# Fitting a helical minibinder to an AimR receptor

A binding site that mixes greasy and charged side chains poses a chemical problem: a partner must cover the nonpolar surface without stranding polar groups away from water. The target here, an AimR family lysis-lysogeny pheromone receptor from the Bacillus subtilis group, presented such a site, formed mostly by helices. All the structures and effects described below came from computational prediction, not from measurement.

Target sequence: MKESCFDARSHLKQIIESKEEKQKEIADKIGISASHLSKFLNGKEISFWMILEITRYLDRENEIKIMKQFCKEATKKNIKSAFEYAHLKKTQQ

Starting binder: SSSPEKKELEEELEQLIIILFVLYRVIIQLLDYAEEAIKKPKEEEEEEEEEEEEITNFLFRTLYRLFYIVHKITKKVEKLIQKIKSNS

The 88-residue binder laid two helices against the receptor. Helix 1 ran along target residues from Q92 and Y85, past N78 and C71, to I64. Helix 2 met target W49, L52 and M67 and continued toward E84 and L88. Each candidate was made from the current lead, the best design so far, and compared with it. The starting binder was the first lead.

1. The mutation F21H replaced a helix 1 phenylalanine that rested against target N78 and I79. It was predicted to weaken binding and was not kept. H21 made no steady contact, and the backbone hydrogen bond between binder I17 and target N78 disappeared. Histidine is smaller and more polar than phenylalanine, so it probably covered this patch less well.

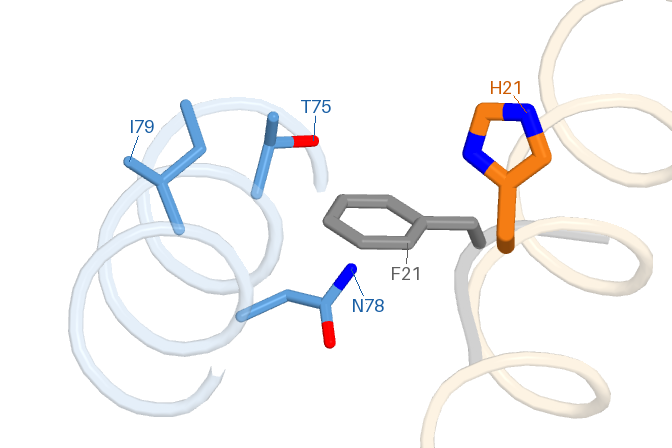
F21H is shown with the old side chain in gray, the new one in orange, and target T75, N78 and I79 in blue. These views use one predicted model apiece and draw its polar contacts as dashes; the text goes by what most predictions agree on, which may be fewer bonds.

2. This candidate combined E10D and I27F in helix 1, where E10 hydrogen-bonded to target Q92 and I27 lay against target C71. Computed binding went down sharply, and the lead stood. D10 only grazed target Y85, F27 found no stable partner, and binder Y24 lost its contact with C71. Aspartate may have been too short and phenylalanine too bulky, but their effects could not be separated.

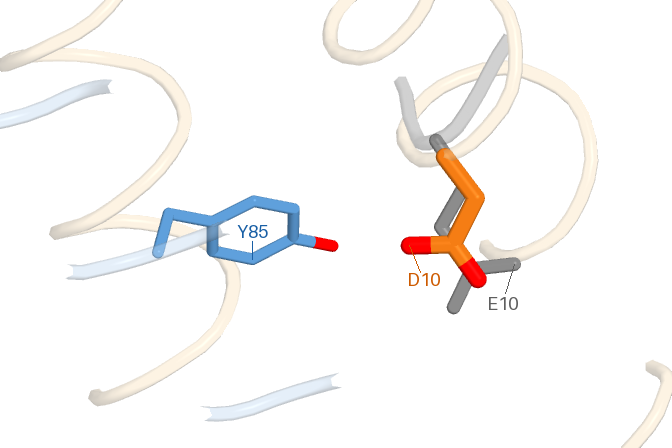
E10D is shown near target Y85, with the two binders superimposed.

3. F21Y and F60L altered one aromatic residue on each helix. F21 had touched target N78 and I79, while F60 had touched target R60, E63 and I64. The pair was predicted to be very harmful and was discarded. The binder could no longer be placed reliably, so there were no new contacts to interpret. The added hydroxyl at position 21, the missing ring at position 60, or both could have been responsible.

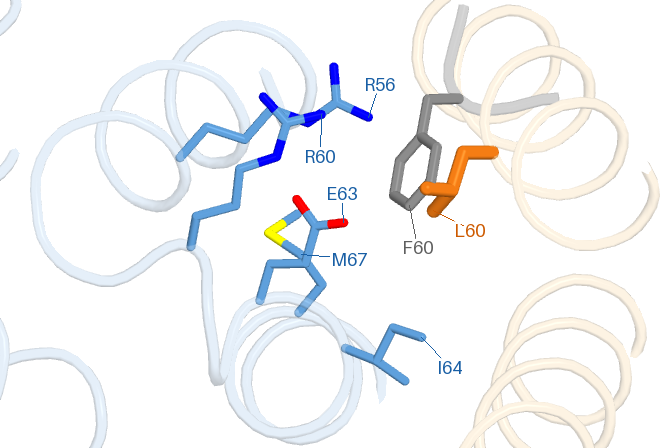
F60L appears with target R56, R60, E63, I64 and M67.

4. I17M and A34E were made together in helix 1. I17 sat against target S81 and A82 and shared a backbone hydrogen bond with N78, whereas A34 just brushed target I64. The mutations were expected to reduce affinity greatly, and neither was retained. No dependable binding arrangement emerged. A flexible methionine may have fitted poorly, or glutamate may have brought charge too close to a nonpolar surface.

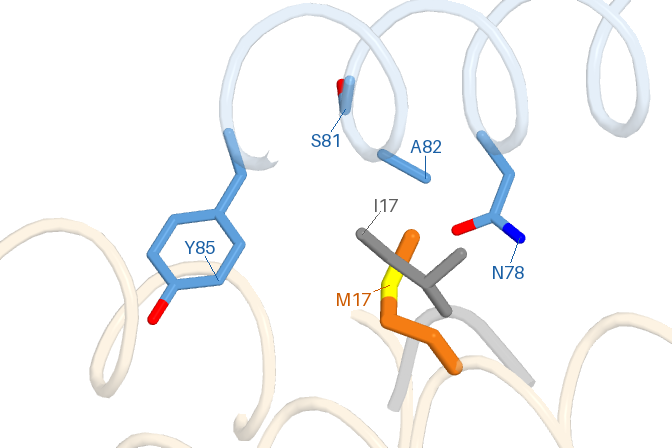
I17M is drawn beside target N78, S81, A82 and Y85.

5. L31K put lysine in place of a helix 1 leucine nestled among target I64, M67 and K68. Computed binding fell steeply, so leucine stayed. The position of the binder became uncertain. A likely explanation is that lysine brought a positive charge into a hydrophobic contact, where it would have to shed water and sit beside the like charge of target K68.

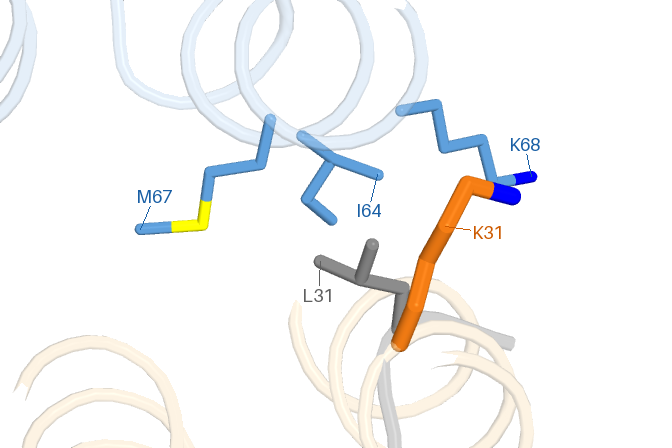
L31K is overlaid on the earlier complex, with target I64, M67 and K68.

6. In helix 2, F67W enlarged a ring that contacted target F48, W49 and M67. The mutation was predicted to be deleterious and was dropped. W67 kept F48 and M67 and exchanged W49 for L52 and C71, but on the other helix, binder E14 lost its hydrogen bond to target Y85 and binder F21 left target N78. The larger ring seemed to gain local contacts at the expense of the fit elsewhere.

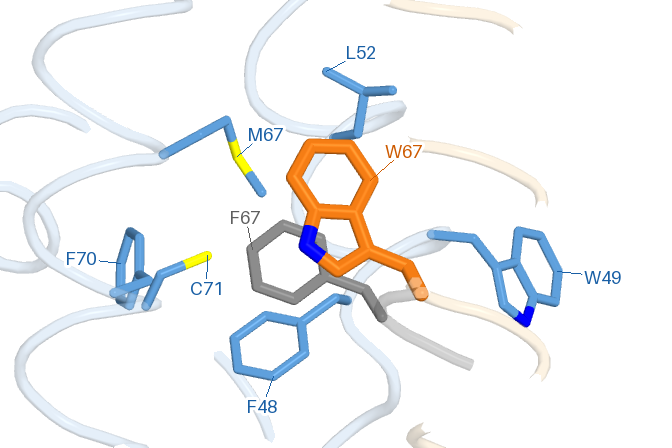
F67W is shown among target F48, W49, L52, M67, F70 and C71.

7. F21A and Y24N exchanged two neighboring rings on helix 1 for small side chains. F21 had contacted target N78 and I79, and Y24 had spanned C71, A74, T75 and N78 while hydrogen-bonding to the A74 backbone. Computed binding went down, leaving the lead unchanged. The binder shifted, A21 had no steady partner, and N24 touched T75 and hydrogen-bonded to N78. These contacts, even with a new salt bridge from binder E14 to target K89, apparently did not repay the lost aromatic surface.

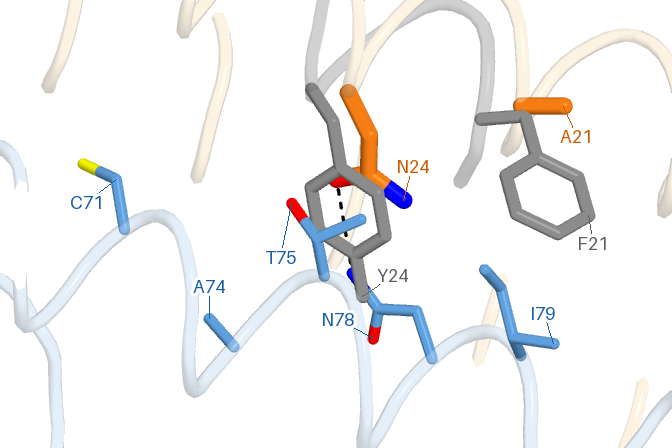
F21A and Y24N appear with target C71, A74, T75, N78 and I79.

8. I17V removed a single carbon from the helix 1 residue lying against target S81 and A82. It was predicted to weaken binding severely and was rejected. V17 touched A82 and F83 instead, and its backbone hydrogen bond to N78 was gone. Binder L20 also lost target N78, and E14 lost its hydrogen bond to target Y85. The exact shape of isoleucine probably helped to seat this whole stretch of helix.

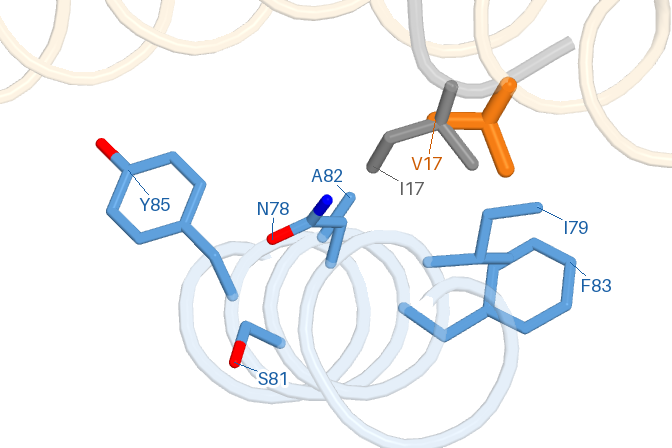
I17V is drawn with target N78, I79, S81, A82, F83 and Y85.

9. E14D shortened a helix 1 glutamate that both leaned on target Y85 and hydrogen-bonded to it. A large reduction in affinity was expected, and glutamate was retained. The variant had no well-defined placement on the target. Since both residues are acidic, the result suggested that reach mattered: aspartate, one methylene shorter, may have been unable to meet the tyrosine.

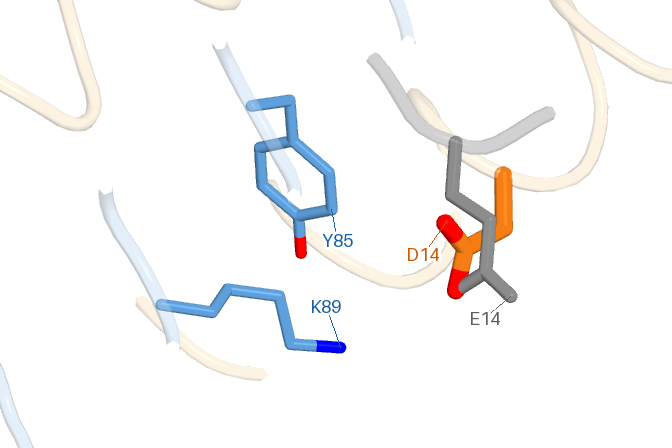
E14D is shown beside target Y85 and K89.

10. E78R and I81L changed the far end of helix 2. E78 had formed a salt bridge with target K77, and I81 had rested on target S81 and E84. The pair was predicted to strengthen binding, and this candidate became the current lead. R78 formed a salt bridge with E45 in a target loop, L81 touched S81, and binder V70 gained contact with target F48. The long, positive arginine may have found a better partner than glutamate had, although the gain could not be assigned to either mutation alone.

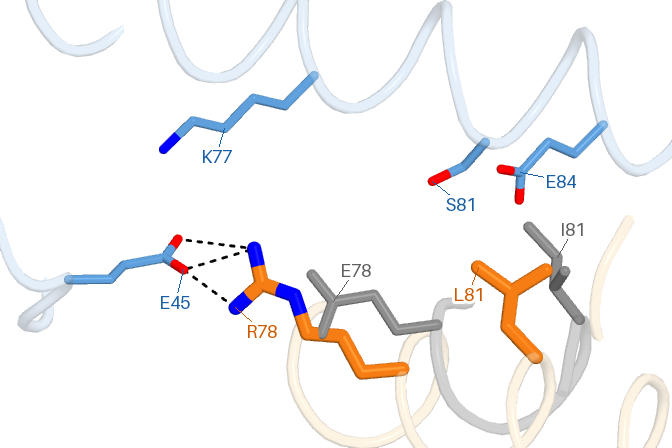
E78R and I81L appear with target E45, K77, S81 and E84.

11. F60I was made in the new lead, in which this helix 2 phenylalanine lay against target L52, R56 and E63. The mutation was predicted to be highly deleterious and was set aside. No trustworthy arrangement of the complex was obtained. Isoleucine preserves hydrophobic character but lacks the reach and flat face of a ring, a shortcoming that may also have applied to leucine in candidate 3.

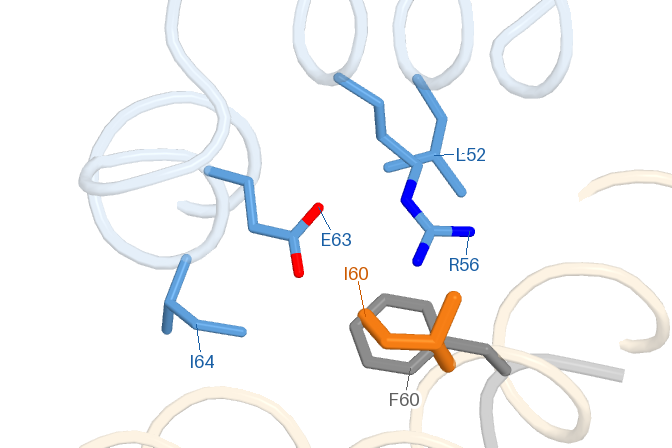
F60I is drawn with target L52, R56, E63 and I64.

12. E10I and L20N were paired in helix 1. E10 touched target Y85 and hydrogen-bonded to Q92, and L20 rested on target N78. Together they were predicted to be harmful, so the lead was unchanged. I10 made nonpolar contact with Y85 and Q92, but N20 scarcely reached N78, and binder F21 and Y24 lost target T75 and F48, respectively. Looser packing around position 20 was a plausible cause, though it was not tested alone.

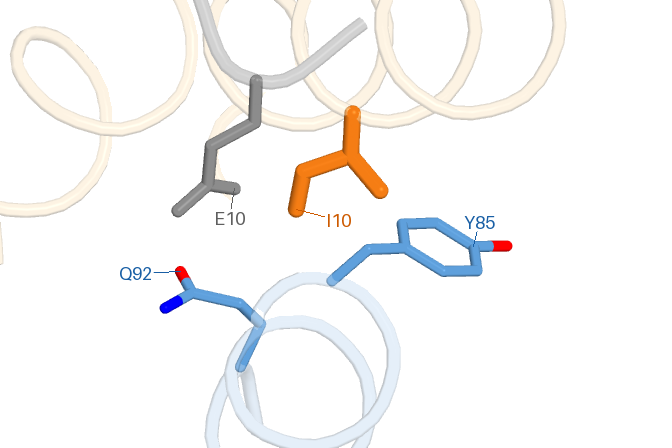
E10I is shown next to target Y85 and Q92.

13. R78L replaced the helix 2 arginine that paired with target E45. Computed binding went down, and arginine was kept. L78 could form no salt bridge and only skimmed target S81. Because L81 was present in both designs, this comparison supported a contribution from arginine itself, probably through its attraction to the acidic loop residue.

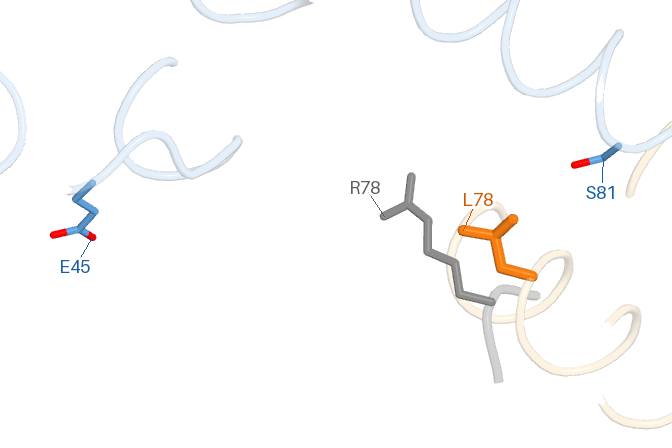
R78L appears with target E45 and S81.

14. Y64N substituted a small amide for a helix 2 tyrosine that lay across target W49 and L52 and hydrogen-bonded to E53. It was expected to reduce affinity greatly and was not adopted. N64 retained only W49, and the binder shifted, with I17 and L20 losing their links to target N78. Tyrosine presumably suited the site because it offered both a broad ring and a hydroxyl at long reach.

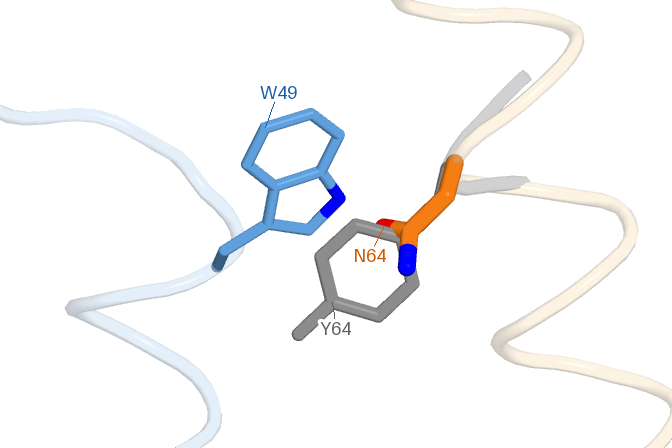
Y64N is shown with target W49, with the two binders superimposed.

15. S2L and K85H lay near opposite ends of the binder chain. S2, in a loop, lightly touched target Q92, and K85, in helix 2, made marginal contact with target E84. The combination was predicted to weaken binding and was discarded. Neither new residue held a steady contact, and binder F21 lost target N78. Removing a positive charge near E84 may have mattered, but the contacts offered no clear explanation.

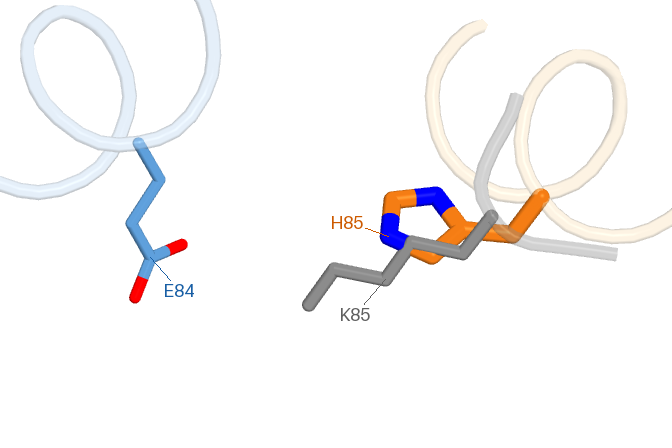
K85H is drawn beside target E84.

16. F67V placed a small branched residue where the helix 2 ring met target F48, W49, L52 and M67. Computed binding dropped markedly, and phenylalanine stayed. The binder shifted, leaving V67 in only glancing contact with target A74 and T75. Taken with candidate 6, this suggested a hydrophobic pocket matched to phenylalanine, which valine underfilled and tryptophan occupied at a cost elsewhere.

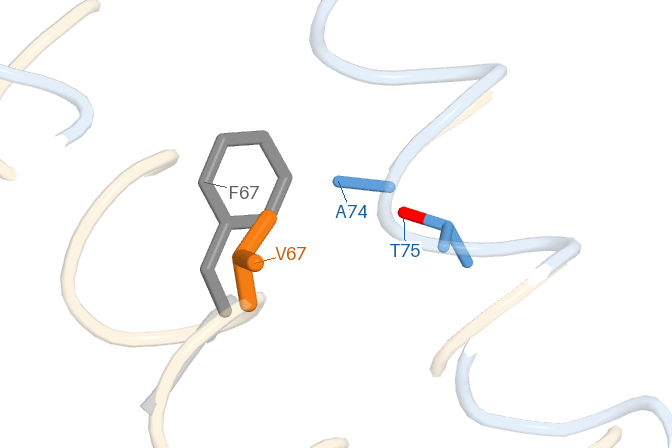
F67V appears with target A74 and T75 in an overlay of the two binders.

17. This candidate joined L13V in helix 1 with F67V in helix 2. L13 had rested on target Y85, and F67 on target F48, W49, L52 and M67. The pair was predicted to be very harmful and was rejected. V13 still touched Y85, but the binder sat in a different orientation, with V67 just brushing target C71 and T75. Since F67V alone had caused a large predicted loss, little could be inferred about L13V.

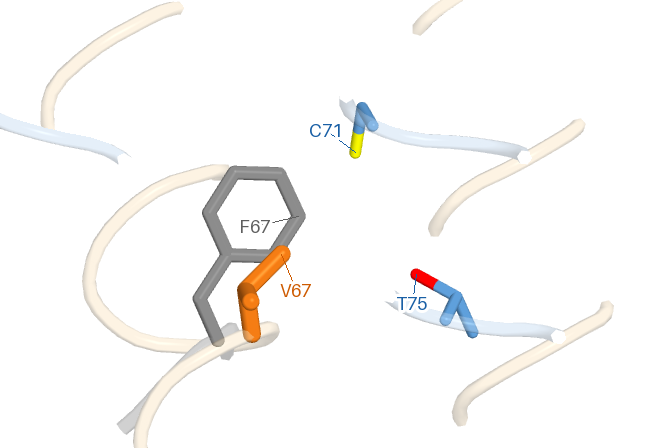
F67V is shown with target C71 and T75, with the two binders superimposed.

18. E10L replaced the helix 1 glutamate that touched target Y85 and hydrogen-bonded to Q92. The mutation was predicted to be beneficial and was carried into the lead. L10 lay against both Y85 and Q92, and binder I17 gained contact with Y85. Covering the tyrosine with nonpolar surface was probably worth more than a hydrogen bond for which water could compete. Isoleucine had made the same contacts in candidate 12, which pointed to L20N as the liability there without proving it.

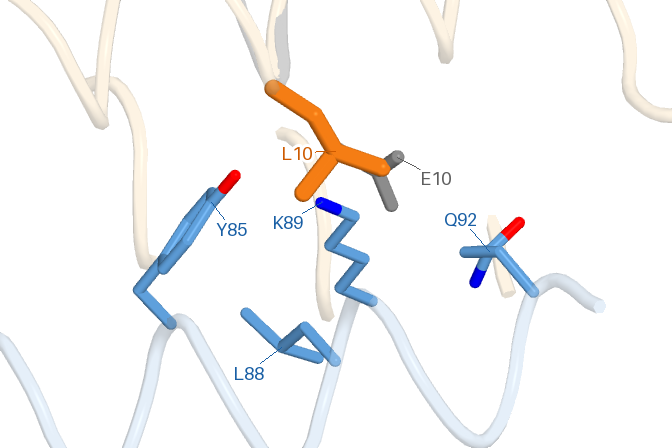
E10L is drawn with target Y85, L88, K89 and Q92.

The best design was candidate 18, which carried E10L, E78R and I81L. It was predicted to bind far better than the starting binder, and its interface was modelled with confidence.

Final binder: SSSPEKKELLEELEQLIIILFVLYRVIIQLLDYAEEAIKKPKEEEEEEEEEEEEITNFLFRTLYRLFYIVHKITKKVRKLLQKIKSNS

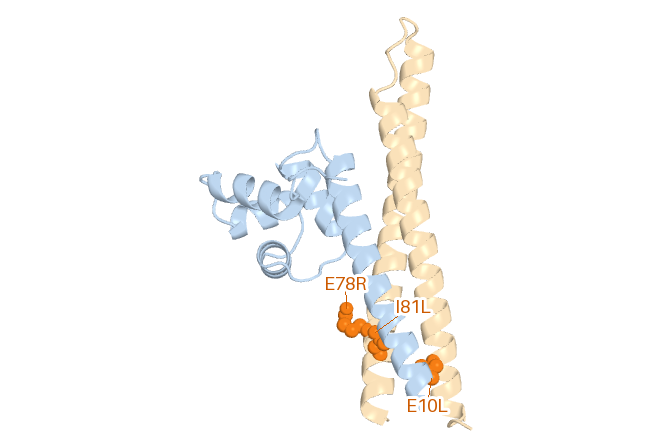
The final complex is shown with the target in pale blue, the binder in pale orange, and the side chains that differ from the start as orange spheres.

On helix 1, the predictions favored a closely fitted nonpolar face: leucine at position 10 against target Y85, isoleucine at 17 against S81 and A82, phenylalanine at 21 against N78 and I79, and leucine at 31 against I64 and M67. Binder Y24 also covered a broad patch, although it was never changed alone. On helix 2, they favored the aromatic series F60, Y64 and F67 over the target surface around F48, W49 and L52. The preferred polar residues were long ones, with binder E14 reaching target Y85 and binder R78 reaching target E45.

The changes to avoid, by these predictions, were a positive charge at position 31, histidine at 21, loss of the helix 2 rings, and a larger ring at 67. Even the conservative mutations I17V and E14D were strongly disfavored, so this target appeared to require side chains of matching length and shape as well as matching chemistry.